Q: How does an antibody grip a surface where arginines, lysines and glutamates lie among exposed phenylalanines? The site is on a bacterial PilZ domain-containing protein, and the binder is an Fv.

Target: MENRRFQRMKINQMSVDISDGNGFFSGEITDVSRFGLKLDSIPLKLDDRAKHLSIVVSGRGKNFKMKARPRWTQKQTYSKNLGVEILNAPFGWTEFVMDFEPKKKDVWGTIAL

Starting design: VH: QVQLQESGPGLVKPSETLSLTCTVSGFELDLYNWHWVRQAPGKGLEWLGVIDFEGPALYNTPFTSRLTISVDTSKNQFSLKLSSVTAADTAVYYCARADQDAFDHWGQGTLVTVSS VL: EIVLTQSPDFQSVTPKEKVTITCRASQSISYSLHWYQQKPDQSPKLLIKHRSELHSGIPSRFSGSGSGTDFTLTINSLEAEDAATYYCQQSYQAPWTFGQGTKLEIK

Modelled complex:
Amino acid sequence: MENRRFQRMKINQMSVDISDGNGFFSGEITDVSRFGLKLDSIPLKLDDRAKHLSIVVSGRGKNFKMKARPRWTQKQTYSKNLGVEILNAPFGWTEFVMDFEPKKKDVWGTIAL
Amino acid sequence: QVQLQESGPGLVKPSETLSLTCTVSGFELDLYNWHWVRQAPGKGLEWLGVIDFEGPALYNTPFTSRLTISVDTSKNQFSLKLSSVTAADTAVYYCARADQDAFDHWGQGTLVTVSS
Amino acid sequence: EIVLTQSPDFQSVTPKEKVTITCRASQSISYSLHWYQQKPDQSPKLLIKHRSELHSGIPSRFSGSGSGTDFTLTINSLEAEDAATYYCQQSYQAPWTFGQGTKLEIK
């Protein structure tokens, strides 16, 4: 089992537009990390064996363009889930993902909200 | 397969602009992030900044007023301009590719000397 | 800015021996720590990425370990060609930074 290199966080209110080089597809993002995405509701027709995918992540007032490599797929009846590895993460993506990481606490303090 | 090559003048006068170009072969620029790193003679490595294909450049803090990194996709090149140079800017300048966040390919480096 | 402090600055070593080089970060950088080798008049060369992942084409005598703030590069059974300067580099937070370097020489 490949252990996590980067913390994965669940996320909502984010969508993705994907190209496999032949078609354009839409889906949702459920988990994010610095160099990874878990995509949901992906059309079965998307070529998950493509060497590279072009991805636009949108939502929460943000728009991120990136290239990614498919790593795994899990087919369902009408759609599939897709795990991808981000190749050229924008530096704004790193900052965005870190806003979802749990903040460190000291012995006497709590997370500021 | 991936090759990076720096080019530009090796001697620049103080107060002028240092200008370098990195030519990339073997890959399209839009797959990776492209960085500049320098090394003063006898010193360690210093990260200057990065450009991703379609985003703005990000610069190391001391250079934000003097440094411009740009890309020319038609020539498969990215460039560095550093204005108002001094002797402290004398260094070997490297262009580098990051596969995610590790520099897996480097140019051979070009020495730029800032001198009258 | 995250400061990386390497130890030792310099080490003279005998061939076939095990060498360890340490890199300490001024704050936790998770596993976003990479190691490079630089020989005189050459570009840096990636050895280890993400703490412990051996880069393609790098001999298996090189390994990396550590966590959080304390990281180690190990060379098992040093060879003469390993005489070089070694740098750690963090990519956890911009600006990306390098350690000051560790120079290895052959006795």
């Amino acid at each position: 089992m490949e252990n996590r290199r980067f913390q994965r966080m669940k996320i909502n209110q984010m969508s993705v537009d994907i190209s496999d080089g032949n078609g354009f597809f839409s889906g949702e993002i459920t988990d994010v990390s610095r160099f990874g995405l878990k995509l949901d509701s992906i059309p079965l027709k998307l070529d998950d064996r493509a060497k590279h995918l072009s991805i636009v992540v949108s939502g929460r007032g943000k728009n991120f363009k990136m290239k990614a490599r498919p790593r795994w797929t899990q087919k369902q009846t009408y759609s599939k889930n897709l795990g991808v590895e981000i190749l050229n993460a924008p530096f704004g993506w790193t900052e965005f993902v870190m806003d979802f990481e749990p903040k460190k606490k000291d012995v006497w303090g709590t997370i500021a909200l | 397969q991936v090759q990076l090559q720096e080019s530009g003048p090796g001697l620049v006068k103080p107060s002028e602009t240092l200008s370098l170009t990195c030519t990339v072969s073997g890959f399209e620029l839009d797959l990776y992030n492209w960085h500049w790193v320098r090394q003063a003679p006898g010193k360690g490595l210093e990260w200057l900044g990065v450009i991703d294909f379609e985003g703005p450049a990000l610069y190391n803090t001391p250079f934000t007023s003097r440094l411009t990194i740009s890309v020319d996709t038609s020539k498969n090149q990215f460039s560095l301009k550093l204005s108002s140079v001094t002797a402290a800017d004398t260094a070997v300048y490297y262009c580098a590719r990051a596969d995610q966040d590790a520099f897996d390919h480097w140019g051979q480096g070009t020495l730029v000397t800032v001198s009258s | 800015e995250i400061v990386l402090t390497q130890s030792p600055d310099f080490q003279s070593v005998t061939p076939k021996e095990k060498v360890t080089i340490t890199c300490r970060a001024s704050q936790s950088i998770s596993y976003s720590l990479h190691w490079y080798q630089q020989k005189p008049d050459q570009s840096p060369k990636l050895l280890i990425k993400h703490r412990s992942e051996l880069h393609s084409g790098i001999p298996s005598r090189f390994s990396g370990s550590g966590s959080g703030t304390d990281f180690t590069l190990t060379i098992n059974s040093l060879e003469a060609e390993d005489a070089a300067t070694y740098y750690c580099q963090q990519s956890y937070q911009a600006p990306w930074t390098f350690g000051q370097g560790t120079k290895l020489e052959i006795k």

A: It has to pair with charged groups while covering the greasy patches between them. All structures and binding effects here are computed, and would need experiments to confirm them. H: and L: mark the binder's heavy and light chains, and target residues carry no prefix. Numbering is sequential along each chain, not by an antibody scheme. Each round is compared with the parent, the best design so far.

Q: Is L:Y31→R a favourable change for binding?

A: No, it is predicted to be unfavourable. In CDR-L1, L:Y31 rests against target R5. The arginine cannot be placed reliably, but it plausibly trades that aromatic contact for repulsion between positive charges. The parent stays.

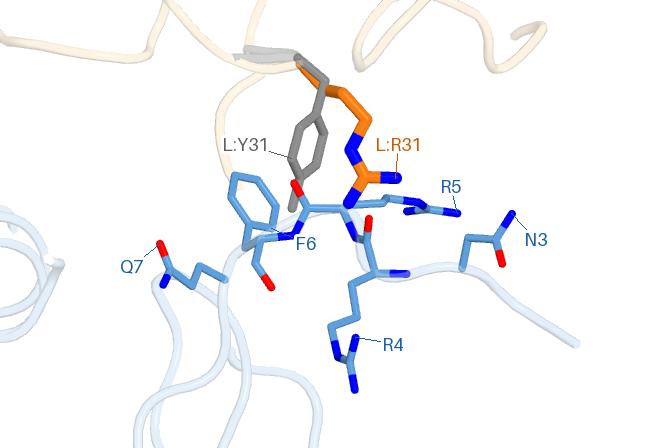
L:Y31→R laid onto the parent's pose near target R5 and F6, with the old side chain gray, the new one orange and target residues blue. Throughout, dashed lines are the polar contacts of just the one model drawn; the text goes by what most predictions agree on, which may be fewer bonds.

Q: How does H:D30→P/H:Y32→F bind compared with the parent?

A: Far more weakly, by prediction, so it is dropped. In CDR-H1, H:D30 forms a salt bridge with target K67 and a backbone hydrogen bond to N88, while H:Y32 only grazes N88. The variant's geometry is uncertain. Proline removes the charge and constrains the backbone, making it a suspect, though neither substitution is tested alone.

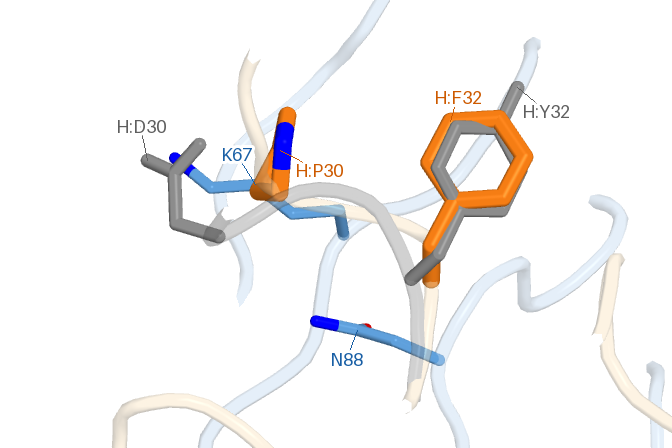
H:D30→P/H:Y32→F laid onto the parent's pose, with target K67 and N88.

Q: With H:L31→Y, does the binder hold on any differently?

A: Yes, it is expected to lose hold, and leucine stays. H:L31 nestles against target H52 and K67. Tyrosine may be too bulky there, although there is no dependable structure to show it.

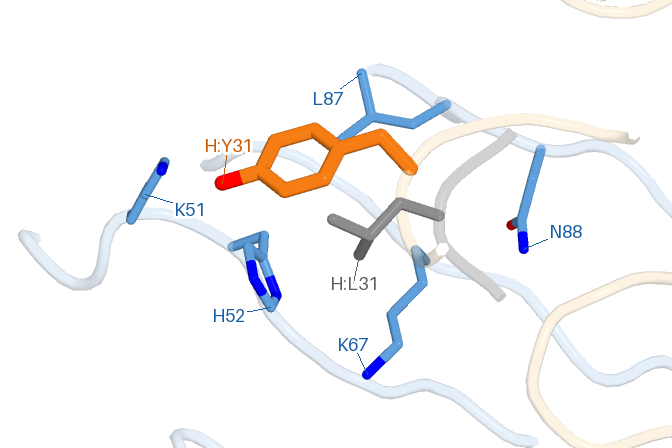
H:L31→Y beside target H52, K67 and N88.

Q: What happens to binding with L:Y31→R/L:S32→L?

A: It likely goes down, the predictions say, so neither is kept. Besides removing the ring beside target R5, this removes the hydroxyl of L:S32, which hydrogen-bonds to R34. The new contacts are unresolved, and since the arginine alone already fares worse, leucine's own effect is unclear.

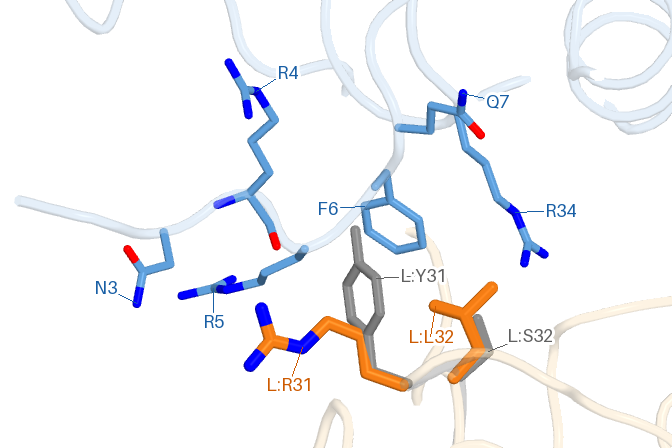
L:Y31→R/L:S32→L laid onto the parent's pose, with target R5, F6 and R34.

Q: Is binding lower or higher after H:L31→F/H:N33→M?

A: Lower, as modelled, and the parent stands. A ring again replaces the leucine beside target H52 and K67. H:N33 lies against N88 and hydrogen-bonds to the backbone of A89, a bond that methionine's side chain is ill suited to make. Either change could be responsible, and neither new residue can be located with confidence.

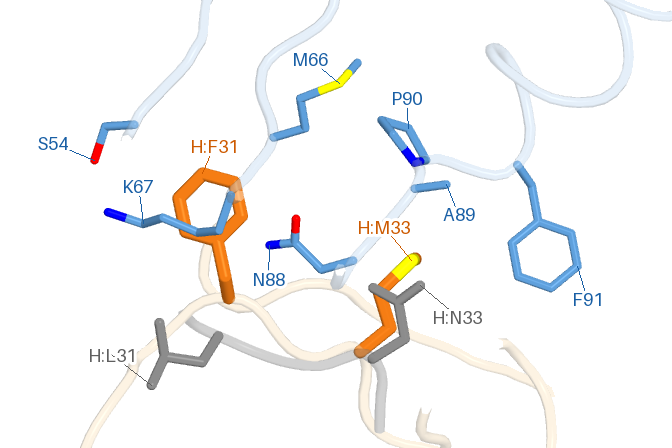
H:L31→F/H:N33→M laid onto the parent's pose, with target K67, N88 and A89.

Q: Would L:S91→Q be favourable?

A: No, it is computed to be unfavourable and is set aside. In CDR-L3, L:S91 hydrogen-bonds to target R34 through its backbone. Glutamine could do the same, so that contact does not explain the loss. The longer side chain may crowd the loop, but its placement is uncertain.

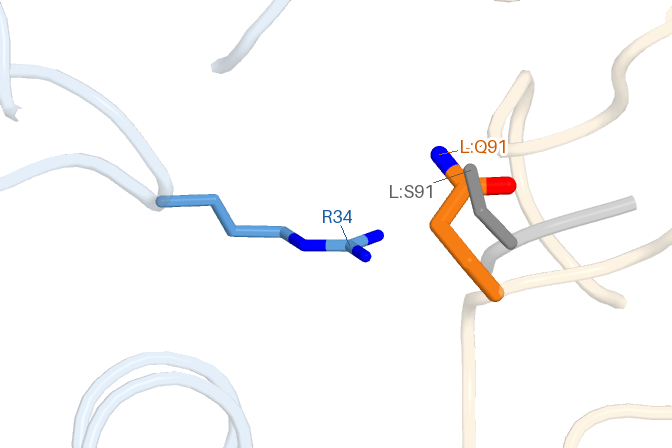
L:S91→Q beside target R34.

Q: How does H:Q100→L/L:E53→W compare with the parent?

A: It is predicted to bind far more weakly, so the parent remains. In CDR-H3, H:Q100 touches target F35 and E85, and hydrogen-bonds to E85 and the backbone of I86. In CDR-L2, L:E53 forms a salt bridge with R5. No reliable pose emerges, but these hydrophobic replacements presumably forfeit polar pairings at both places. Their shares of the loss cannot be separated.

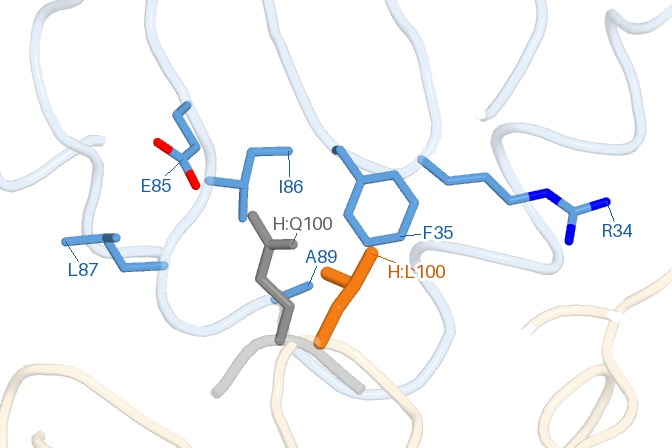
H:Q100→L among target F35, E85 and I86.

Q: If we swap in L:S32→Y, does the grip change?

A: Yes, the modelled binder holds on better, and this becomes the parent. Serine offers just a hydrogen bond to target R34. Tyrosine lies against F6, R34 and M98 and reaches E101 with a hydrogen bond, so it probably fills space that serine leaves empty. The pose also shifts, with H:Q100 gaining contact with F6 and losing its bond to the I86 backbone.

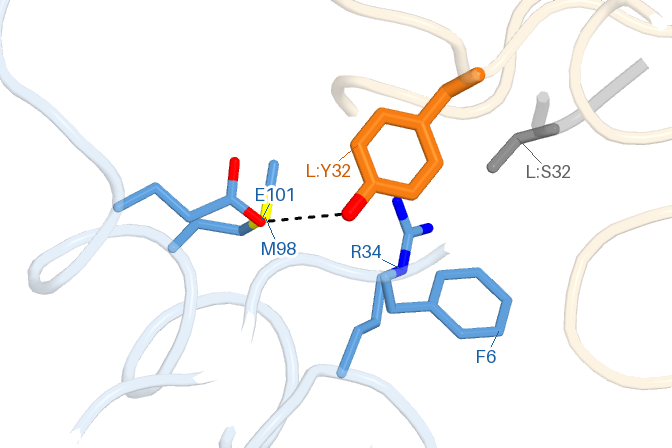
L:S32→Y with target F6, R34, M98 and E101.

Q: What does H:P56→N/H:D99→Y do to binding?

A: Predicted binding goes up, and both substitutions are carried forward. H:D99 puts a negative charge close to target E85. Tyrosine removes that charge, rests on E85 and hydrogen-bonds to both E85 and R71. This seems the likelier source of the gain, since neither H:P56 nor H:N56 touches the target steadily, but the two are only tested together.

Elsewhere, H:Y32 settles against L87, and target R34 gains hydrogen bonds from L:Y32 and the backbone of L:Y92. The salt bridge between H:D101 and R34 is lost, as is the contact of L:Y32 with M98.

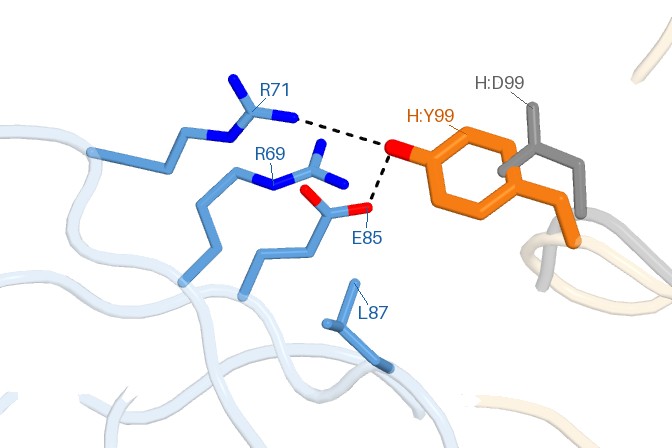
H:D99→Y near target R71, E85 and L87.

Q: Does H:E54→F/H:L58→K leave binding lower or higher?

A: Neither; it is computed to be essentially the same, and the parent is retained. In CDR-H2, H:E54 by now only brushes target K65, whereas phenylalanine leans on it. H:K58 keeps leucine's contact with F91 and adds a salt bridge to E95. The added contacts bring no evident benefit, perhaps because pulling water away from charged groups offsets them.

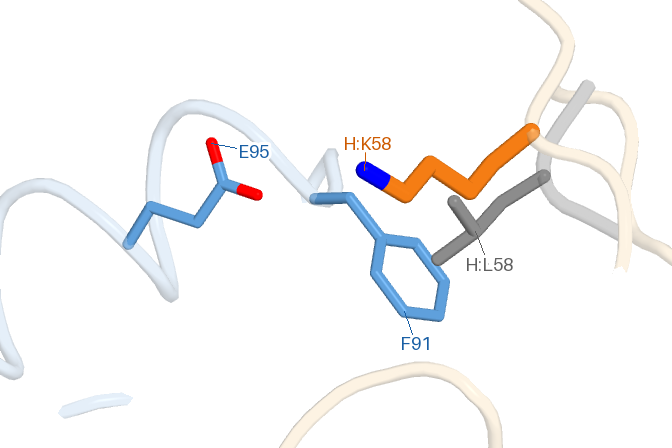
H:L58→K with target F91 and E95.

Q: Is H:Q100→V a favourable substitution?

A: No, it is predicted to be strongly unfavourable, and glutamine stays. H:Q100 spans target F6 and F35 and hydrogen-bonds to E85. Valine touches F35 and E85, but misses F6 and cannot make that bond. L:Y32 also loses its hydrogen bond to R34, although L:Y92 gains contact there. As this is a single substitution, it suggests that glutamine's reach and polar tip matter a great deal.

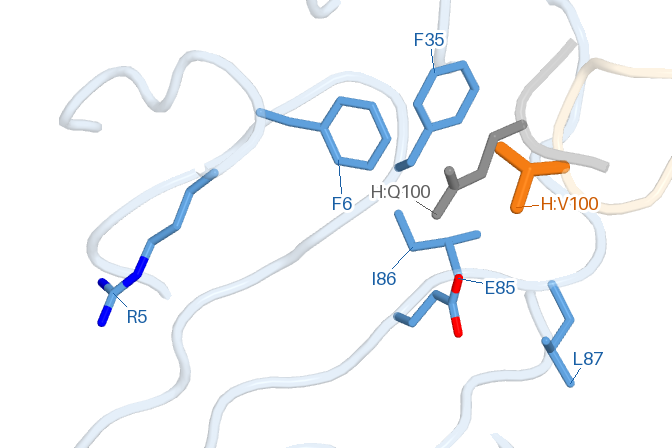
H:Q100→V among target F6, F35 and E85.

Q: How does H:L31→F/L:H50→A bind relative to the parent?

A: Much more weakly in the prediction, so both are discarded. H:F31 keeps leucine's contact with target H52 but loses K67. In CDR-L2, L:H50 sits against F6, while alanine only skims R4 and F6. A new contact between H:E54 and K65 does not make up the difference. Both positions lose packing, so both may contribute.

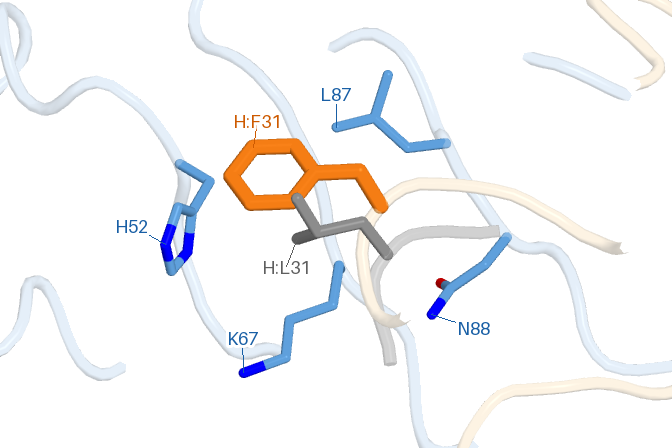
H:L31→F beside target H52 and K67.

Q: Does L:Y31→I/L:S91→T hold the target any differently?

A: Yes, it is expected to hold on better, and it becomes the parent. Going into this round, L:Y31 touches target F6 and hydrogen-bonds to the backbone of Q7; isoleucine keeps only the F6 contact. L:T91 hardly reaches R34, where serine makes a backbone hydrogen bond. With those bonds gone, the contacts do not explain the improvement.

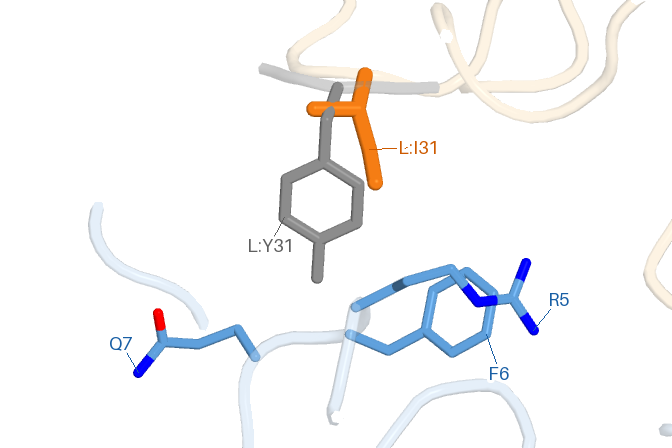
L:Y31→I near target R5, F6 and Q7.

Q: What happens with H:Y32→Q/L:Y32→V?

A: Modelled binding falls sharply, and both tyrosines stay. H:Y32 rests on target L87, which glutamine scarcely meets. L:V32 still touches R34, but lacks tyrosine's hydrogen bond to it and its contact with F6. The losses spread, as H:Q100 and L:I31 come away from F6 and L:Y92 loses its backbone bond to R34. L:Y32 may therefore support its neighbours, though the heavy-chain change could share the blame.

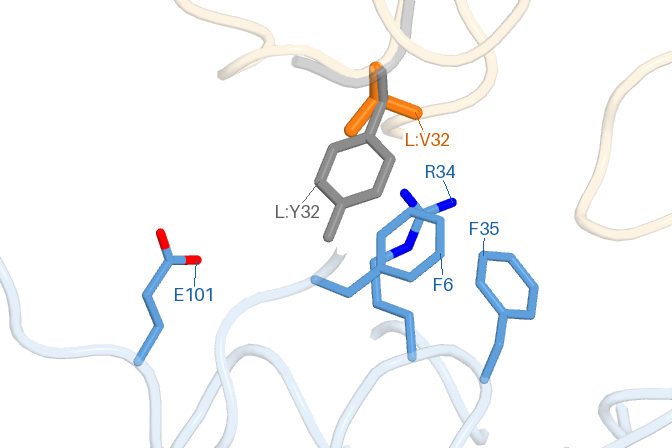
L:Y32→V with target F6, R34, F35 and E101.

Q: Is binding lower or higher after L:T91→S/L:Q93→K?

A: Neither; the prediction is about the same, so the parent is unchanged. Serine and threonine both sit at the fringe of target R34, and lysine lies against M98 as glutamine does. Unless the two effects cancel, this hints that L:I31 matters more than L:T91 in their earlier joint gain.

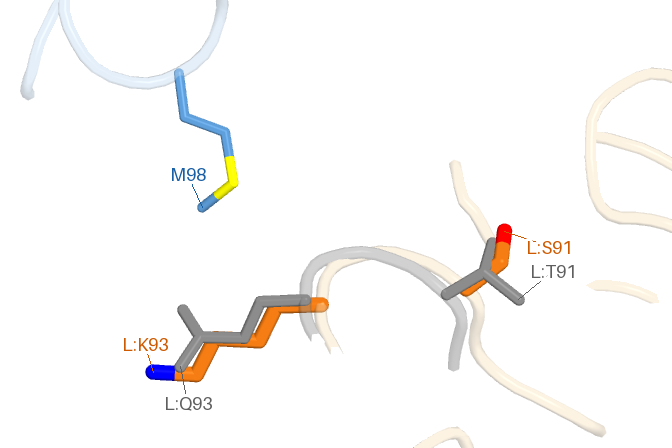
L:T91→S/L:Q93→K, with target M98.

Q: Which design ranks best overall?

A: The one carrying H:P56→N/H:D99→Y/L:Y31→I/L:S32→Y/L:S91→T. It is predicted to bind far better than the start, with moderate confidence in its interface.

Final design: VH: QVQLQESGPGLVKPSETLSLTCTVSGFELDLYNWHWVRQAPGKGLEWLGVIDFEGNALYNTPFTSRLTISVDTSKNQFSLKLSSVTAADTAVYYCARAYQDAFDHWGQGTLVTVSS VL: EIVLTQSPDFQSVTPKEKVTITCRASQSISIYLHWYQQKPDQSPKLLIKHRSELHSGIPSRFSGSGSGTDFTLTINSLEAEDAATYYCQQTYQAPWTFGQGTKLEIK

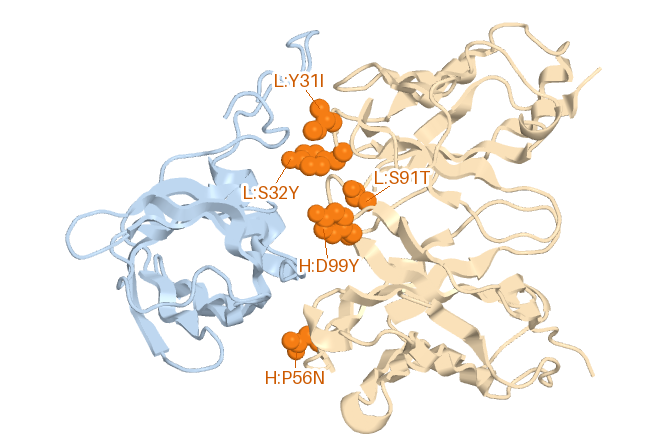
The whole final complex, with the target pale blue, the binder pale orange and side chains that differ from the start as orange spheres.

Q: So what does this target want from a binder?

A: The predictions favour side chains that combine packing with a hydrogen bond: tyrosine at L:32 against target F6 and R34, glutamine at H:100 between F6, F35 and E85, and probably tyrosine rather than an acid at H:99 beside E85. L:I31 and L:H50 help cover F6, while H:L31 fits against H52 and K67, and H:Y32 against L87. The acids H:D30 and L:E53 pair with K67 and R5. H:54, H:58 and L:93 appear more tolerant.

The same predictions argue against arginine at L:31, an aromatic ring at H:31, glutamine in place of a small residue at L:91, and a purely hydrophobic side chain at H:100. Proline at H:30, methionine at H:33, alanine at L:50 and tryptophan at L:53 also look risky, though each is seen only alongside another substitution.